User: The target is Streptomyces protein GrpE: MQRDRLAIREIAVANVLSGLLPVLDAIDRAREHGEVTGGLKAVADVLENHLAGLGLETVGMPGEPFDPTRHEAVTHELSDTVQQPTCATVLRRGYRVGDQLLRPAQVSVAEPPDRETSQQPPSHPA
The starting nanobody, numbered sequentially along the chain, is: QVQLVESGGGLVQAGGSLRLSCAASERTSSIKIMGWFRQAPGKEREFVAAIVLSNGYTDYADSVKGRFTISRDNNKNTISLQMNSLKPEDTAVYYCAAQSLNYRLSGEGLYDHWGQGTQVTVSS

Structure prediction before any mutation:
Amino acid sequence: MQRDRLAIREIAVANVLSGLLPVLDAIDRAREHGEVTGGLKAVADVLENHLAGLGLETVGMPGEPFDPTRHEAVTHELSDTVQQPTCATVLRRGYRVGDQLLRPAQVSVAEPPDRETSQQPPSHPA
Amino acid sequence: QVQLVESGGGLVQAGGSLRLSCAASERTSSIKIMGWFRQAPGKEREFVAAIVLSNGYTDYADSVKGRFTISRDNNKNTISLQMNSLKPEDTAVYYCAAQSLNYRLSGEGLYDHWGQGTQVTVSS
Repeated sequence: MQRDRLAIREIAVANVLSGLLPVLDAIDRAREHGEVTGGLKAVADVLENHLAGLGLETVGMPGEPFDPTRHEAVTHELSDTVQQPTCATVLRRGYRVGDQLLRPAQVSVAEPPDRETSQQPPSHPA
Repeated sequence: QVQLVESGGGLVQAGGSLRLSCAASERTSSIKIMGWFRQAPGKEREFVAAIVLSNGYTDYADSVKGRFTISRDNNKNTISLQMNSLKPEDTAVYYCAAQSLNYRLSGEGLYDHWGQGTQVTVSS
């Protein structure tokens, strides 16, 4: 039954890591405010390095094509610099361990204009 | 240990162009985003432009859109900033910066590696 024990161990690791995601989110919020310095930075670095050693990987990056199996769109914006729906900002990091998605990234999505409200600006060629 | 080295700064007349370069001293596998910030005398440091190294996605401050272009060369671990149609208001020390995070391009607090800066002076 070695196959079953490996699967149970993988589920257990995933469950523990999922329980830690709020801690990582709190650290991320502190980083966004410039508050991860000194001793807090040392603790955060050690924690994140250890979790990475257990197989925890982030999901979501600015510039990735939007993929609903990995990303959750929280907001949308129009952009004429993208060719397809694209993650513009990662609002909350997603995580996976191995092939298992623990949670999707919450992102803002930049979308190309695909619809015109009879707007053609008369003086500016595209 | 990552070191960022800027080059290409100098004095230029308004309407002119400069090209800044920034090289990272080591392989950048942990670095996700590189960019440029600038600080004029007596002002706070402000975002200029950034690029995601893996996919080339870019963002620019509104004040430089259409005039500045950021680019990358992953083979040389470098980024460049082509600055066209320069104005006296662009006069500043320009800093190269890098982050290992990947939330957004313009968040100054997310950048944990900084160069020493290069002076750009635009004369009337």

Model: Every structure here is computed, and every statement about binding rests on a prediction rather than a measurement.

User: In the binder's CDR3, Tyr103 hydrogen-bonds to the target's Asp28 and Arg93 and pairs backbones with its Val90, while Leu110 rests on its Glu32. What do Y103S and L110R do?

Model: The variant ranks far lower, with no reliable binding pose. Serine probably cannot replace the ring's contacts, but either mutation could be responsible.

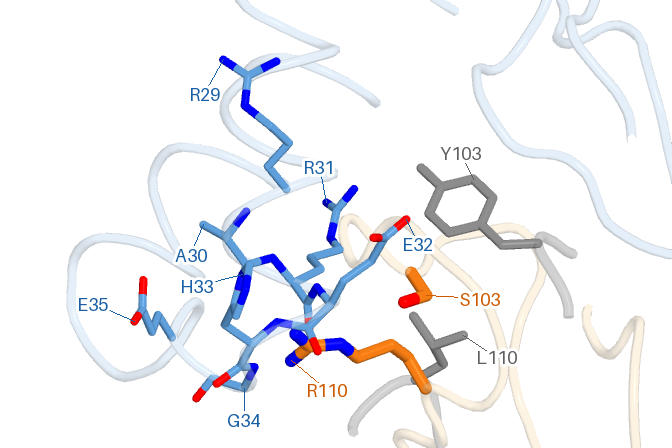
Y103S and L110R are overlaid on the parent's pose near the target's Arg31 and Glu32, with old side chains gray, new ones orange and target residues blue. Throughout, dashed lines are the polar contacts of just the one model drawn; the description keeps to bonds found in a majority of the models.

User: What about N102F with Y103D? The binder's Asn102 hydrogen-bonds to the backbone of the target's Gly60 and lies against its Met61.

Model: This pair is predicted to improve binding and becomes the parent sequence. Phe102 covers the target's Met61 and Pro62, and its backbone hydrogen-bonds to the target's Arg93. Asp103 forms a salt bridge with that arginine, though it sits near the target's negative Glu32. The added nonpolar contact and the charge pair may both help.

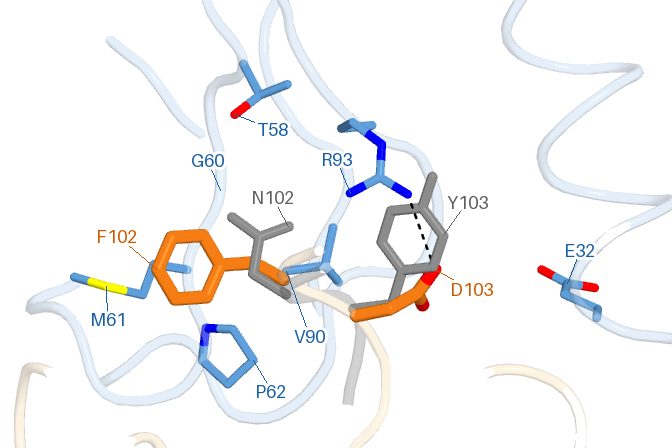
N102F and Y103D are shown with the target's Glu32, Met61, Pro62 and Arg93.

User: And D103Y with L110V? Asp103 has those mixed charge contacts, and the binder's Leu110 now touches the target's Arg31 and Glu32.

Model: The variant outperforms its parent in silico, so both mutations carry forward. Tyr103 lies against the target's Asp28, Glu32, Val90 and Arg93 and hydrogen-bonds to Glu32, plausibly relieving the charge repulsion. Val110 keeps the Arg31 contact, and the binder's Arg104 gains a hydrogen bond to the backbone of the target's Leu91.

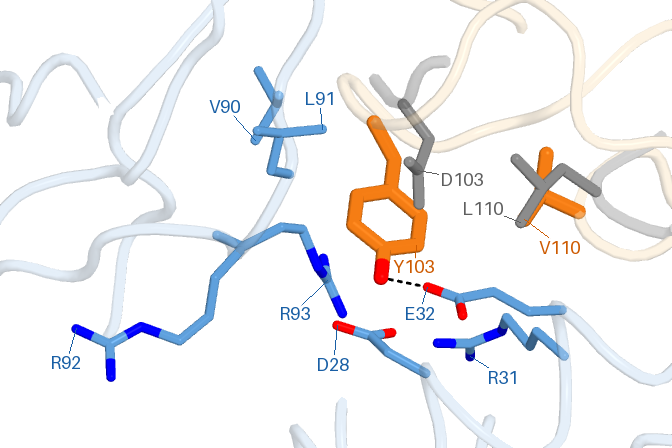
D103Y and L110V are shown with the target's Asp28, Arg31, Glu32, Val90 and Arg93.

User: Besides reaching Leu91, the binder's Arg104 forms a salt bridge with the target's Glu32. What if R104E comes with F102N, at the ring covering the target's Met61 and Pro62?

Model: Expect a much weaker binder. Asn102 regains its bond to the target's Gly60 but gives up Pro62, and Glu104 only grazes the target. The binder's Asp112 also loses its salt bridge to the target's Lys41. Reversing the charge that paired with Glu32 is a likely cost, alongside losing the ring.

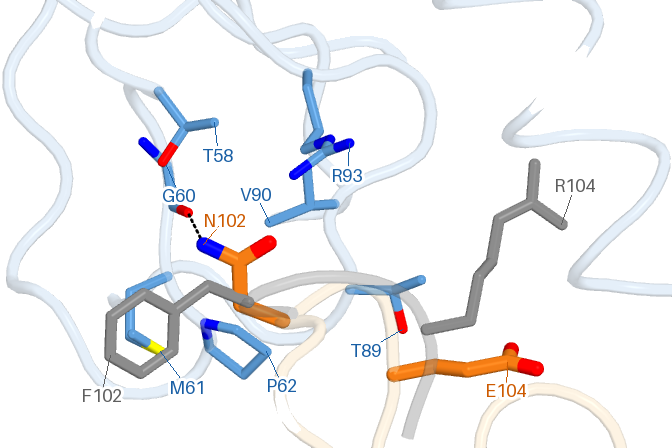
F102N and R104E are shown with the target's Gly60, Met61, Pro62 and Thr89.

User: How do G109L and D112F fare? In CDR3, Gly109 brushes the target's Arg31, Glu32 and Gly34, and Asp112 pairs with its Lys41.

Model: They rank far lower, and the complex has no dependable pose. Phenylalanine cannot form the salt bridge, and leucine may crowd a spot suited to glycine.

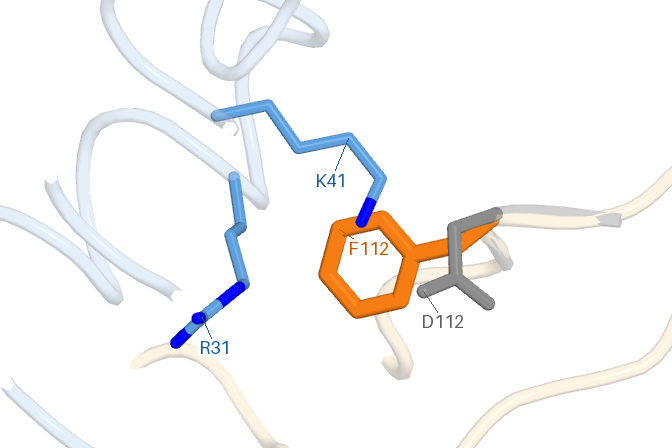
D112F is overlaid on the parent's pose beside the target's Arg31 and Lys41.

User: Suppose Y103V replaces the ring beside the target's Glu32, and D112T replaces the partner of its Lys41.

Model: Binding is predicted to suffer badly. Val103 touches the target's Arg93 and pairs backbones with its Val90, but loses Asp28 and Glu32. Thr112 makes no lasting contact, and the binder's Arg104 leaves the target's Leu91. The missing salt bridge may account for part of the drop.

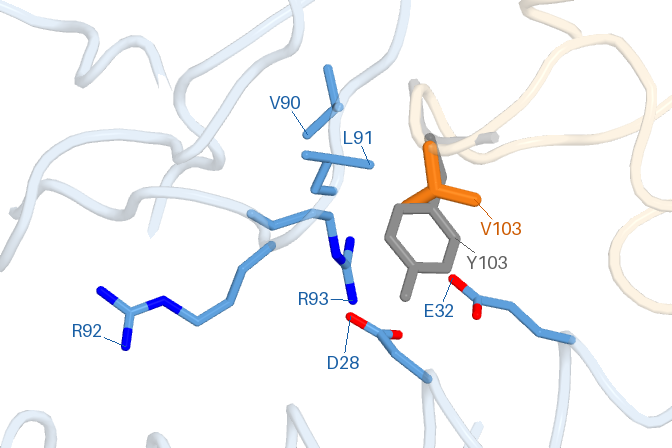
Y103V is shown with the target's Asp28, Glu32, Val90 and Arg93.

User: In CDR2, Asn55 hydrogen-bonds to the backbone of the target's Pro62 and rests on its Gly63. What happens with N55E plus Y103A, at the same CDR3 ring?

Model: The variant underperforms severely in silico, leaving no trustworthy pose. Glutamate cannot donate a hydrogen bond as asparagine does, and alanine lacks the ring, so two loops may lose their hold together.

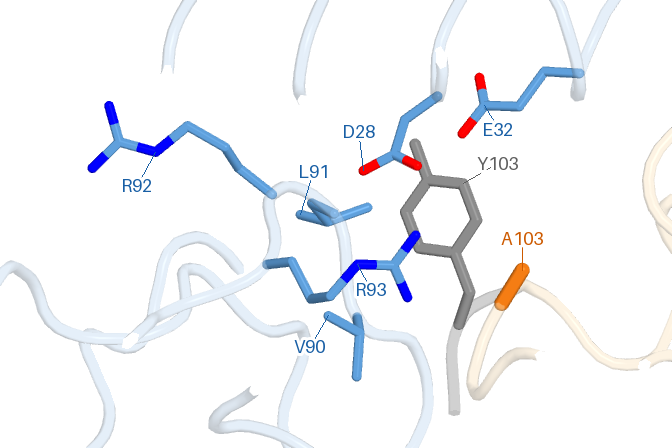
Y103A is shown with the target's Asp28, Glu32, Val90 and Arg93.

User: The binder's Tyr57, in CDR2, lies across the target's Pro62, Gly63 and Ala88. What about Y57F with R104S, at the arginine paired with the target's Glu32?

Model: This one ranks lower. Phe57 keeps those contacts and adds the target's Thr86, whereas Ser104 merely skims its Thr89. Losing the arginine's bonds to Glu32 and Leu91 looks the likelier cause, though neither mutation appears alone.

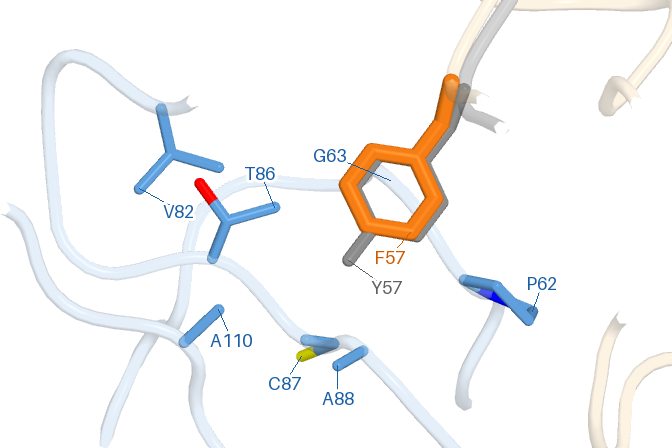
Y57F is shown with the target's Pro62, Gly63, Thr86 and Ala88.

User: And L101F with G109W? The binder's Leu101 leans on the target's Arg31, which Gly109 also lightly touches.

Model: A far weaker binder is expected, with no credible pose. Two bulky rings may not fit against this target helix, but there are no dependable contacts to confirm that.

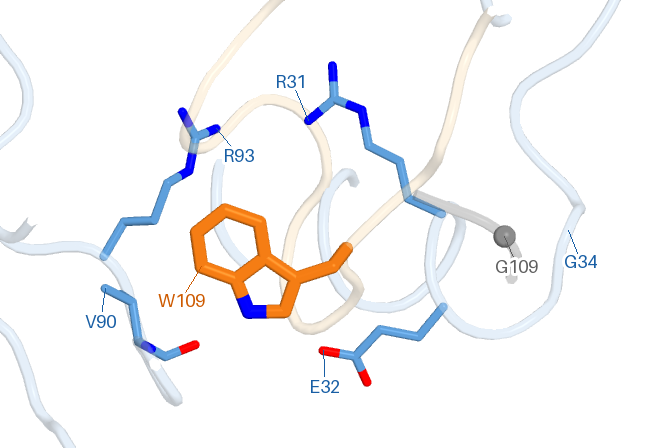
G109W is overlaid on the parent's pose near the target's Arg31, Glu32 and Gly34.

User: What do F102Y and Y103G do? These binder rings sit on the target's Met61 and Pro62, and among its Asp28, Glu32, Val90 and Arg93, respectively.

Model: The variant ranks about level with the parent sequence, which stays. Tyr102 keeps both contacts and adds a backbone hydrogen bond to the target's Arg93. Gly103 makes only faint contact, and the binder's Arg104 loses the target's Leu91. The contacts do not fully explain the tie, but the ring at 103 is evidently dispensable in this setting.

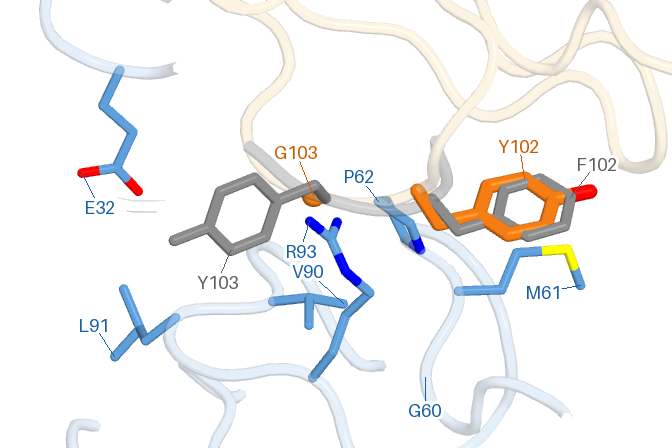
F102Y and Y103G are shown with the target's Glu32, Met61, Pro62, Val90 and Arg93.

User: How about Y57S and Y103K, at the tyrosines on the target's Pro62 and beside its Arg93?

Model: They are predicted to impair binding greatly, and no convincing pose emerges. Serine offers little surface for the target's Pro62 and Ala88, while lysine could be repelled by its Arg93.

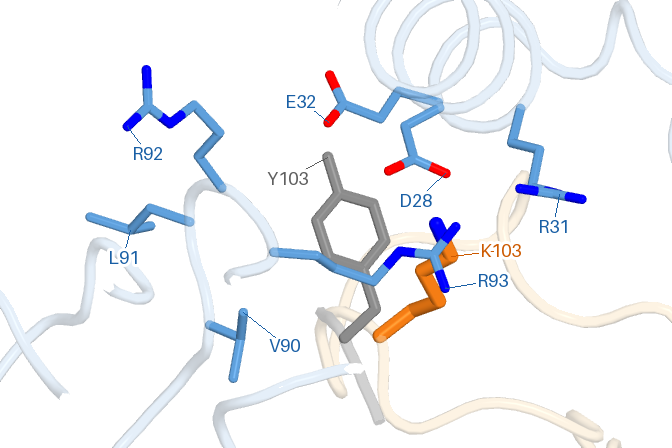
Y103K is overlaid on the parent's pose among the target's Asp28, Glu32 and Arg93.

User: What follows from Y103S with D112V, at the binder residues bonded to the target's Glu32 and Lys41?

Model: The design falls far down the ranking. Ser103 only brushes the target's Pro62 and Val90, Val112 has no stable contact, and the binder's Arg104 slips off the target's Leu91. Since glycine at 103 is tolerated alongside Tyr102, suspicion leans toward the lost salt bridge.

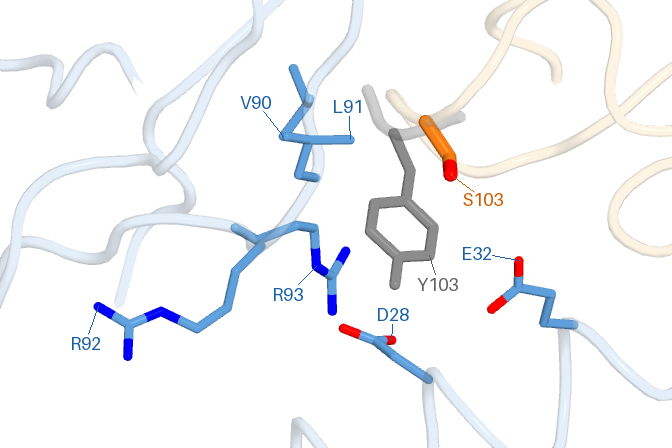
Y103S is shown with the target's Asp28, Glu32, Val90 and Arg93.

User: And F102M with D112Y? Phe102 spans the target's Met61 and Pro62, and Asp112 pairs with its Lys41.

Model: In silico, this variant underperforms by a wide margin. Met102 touches only Met61. Tyr112 hydrogen-bonds to the target's Arg31 and lies against its Val36 and Lys41, yet these contacts apparently cannot make up for losing the charge pair and the Pro62 contact.

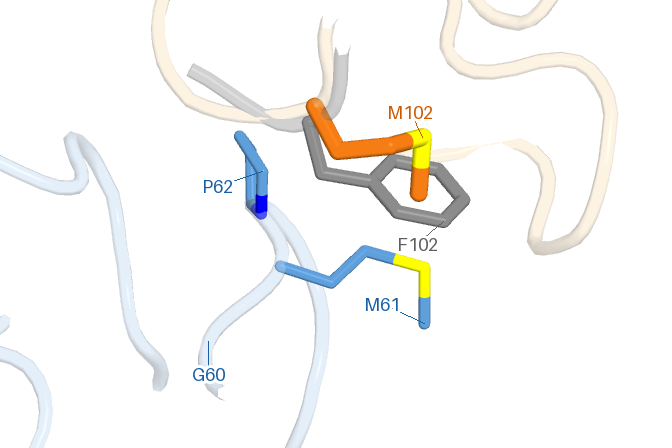
F102M is shown with the target's Gly60, Met61 and Pro62.

User: What about Y57A and R104K? Tyr57 covers the target's Pro62, Gly63 and Ala88, and Arg104 bonds to its Glu32 and Leu91.

Model: The result is expected to be a much weaker binder. Lys104 preserves the salt bridge and touches Leu91, but lacks the hydrogen bond to its backbone. Ala57 scarcely reaches Pro62 and Gly63, so losing the ring is plausibly the larger cost.

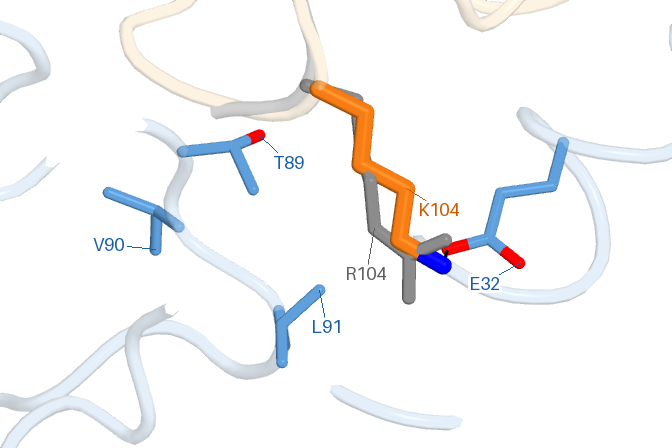
R104K is shown with the target's Glu32, Thr89 and Leu91.

User: In CDR2, Ser54 just grazes the target's Met61, and in CDR3, Gly107 has no consistent contact. What do S54I and G107P do?

Model: The variant ranks higher and becomes the parent sequence. Ile54 settles against Met61, Pro107 lightly touches the target's Glu32, and the binder's Arg104 adds close contact with that glutamate. Isoleucine suits methionine's nonpolar side chain, and proline may stiffen the loop, but their shares cannot be separated.

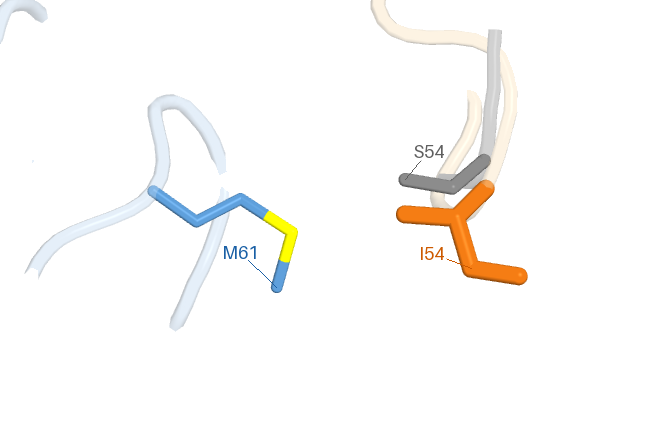
S54I is shown beside the target's Met61.

User: How do N55Q and Y57E fare? Asn55 bonds to the backbone of the target's Pro62, and Tyr57 now covers its Pro62, Gly63, Thr86 and Ala88.

Model: A large loss of binding is predicted, with no reliable pose. Glutamine may be too long for that hydrogen bond, and glutamate puts a charge where a flat ring lay.

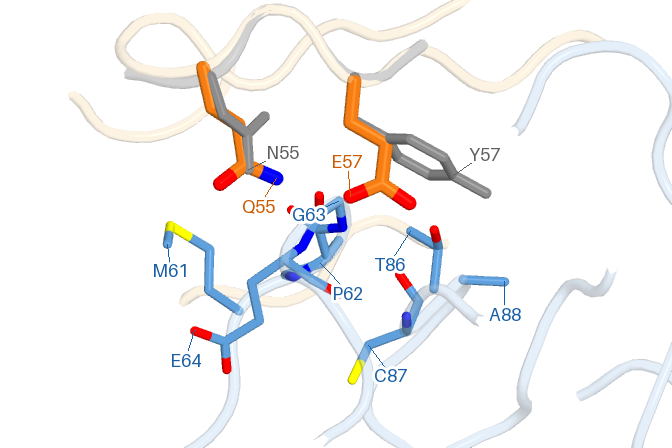
N55Q and Y57E are overlaid on the parent's pose near the target's Pro62, Gly63 and Ala88.

User: And Y57L at that same ring, with L101E at the leucine on the target's Arg31?

Model: They rank much lower, and the pose shifts. Leu57 keeps the ring's contacts except Thr86. Glu101 forms no salt bridge with Arg31 and only skims the target's Arg93. The binder's Ile54, Val110 and Asp112 lose contacts too, suggesting that the changes unsettle the wider interface.

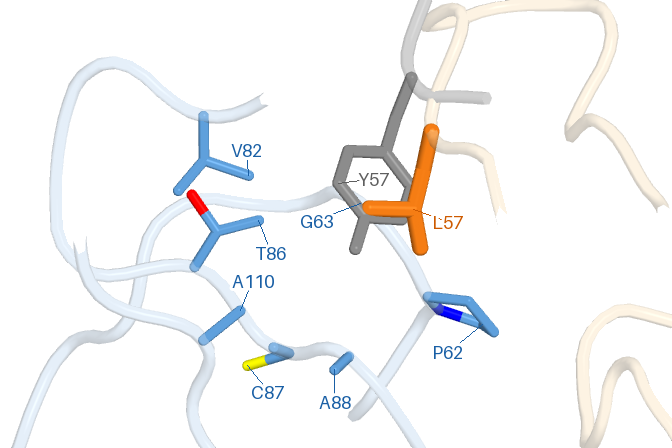
Y57L is shown with the target's Pro62, Gly63, Thr86 and Ala88.

User: What about I54T and R104T? Ile54 rests on the target's Met61, and Arg104 holds its Glu32 and Leu91.

Model: The variant underperforms in silico. Both threonines make only faint contact, and the binder's Phe102 loses the target's Pro62. The binder's Tyr103 gains hydrogen bonds to the target's backbone, but these seemingly do not offset the lost salt bridge and nonpolar contact.

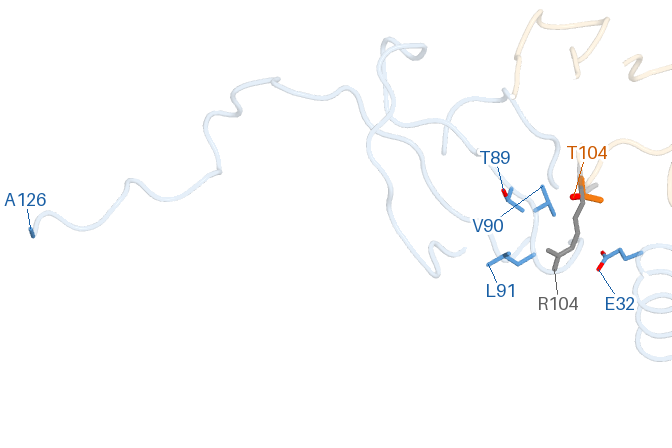
R104T is shown with the target's Glu32, Thr89 and Leu91.

User: Which design ranks highest overall?

Model: The one carrying S54I, N102F, G107P and L110V, which ranks far above the start and has a confidently predicted interface: QVQLVESGGGLVQAGGSLRLSCAASERTSSIKIMGWFRQAPGKEREFVAAIVLINGYTDYADSVKGRFTISRDNNKNTISLQMNSLKPEDTAVYYCAAQSLFYRLSPEGVYDHWGQGTQVTVSS

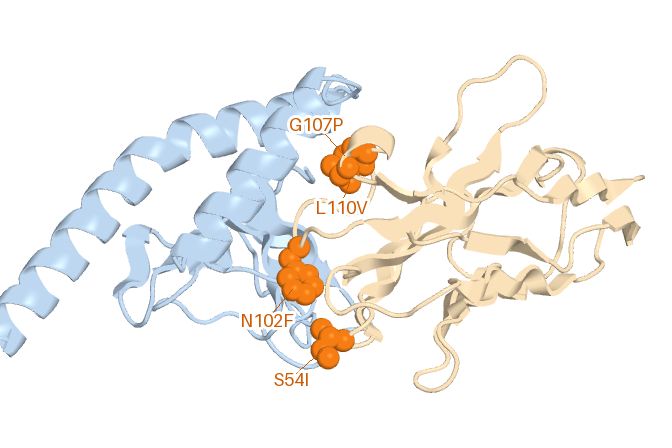
The final complex has the target in pale blue, the binder in pale orange and the side chains that differ from the start as orange spheres.

User: What does this target want from a binder?

Model: The predictions favor nonpolar cover for the target's Met61 and Pro62, supplied by the binder's Val52, Ile54, Leu105 and an aromatic ring at 102. Beside them, they favor the binder's Asn55 for its bond to the target's backbone, and a ring at 57 lying over the target's Pro62, Gly63, Thr86 and Ala88.

They also favor two charge pairs: the binder's Arg104 with the target's Glu32, and the binder's Asp112 with the target's Lys41. The binder's Leu101 and Val110 give modest nonpolar contact with the target's Arg31. Binder position 103 is more permissive, with tyrosine in the best design but aspartate and glycine workable in some combinations.

The changes to avoid are removing either charge pair, dropping the rings at binder positions 57 or 102, adding bulk at 109, and placing glutamate at 55, 57 or 101. All mutations come in pairs, so these preferences are inferred from patterns across variants.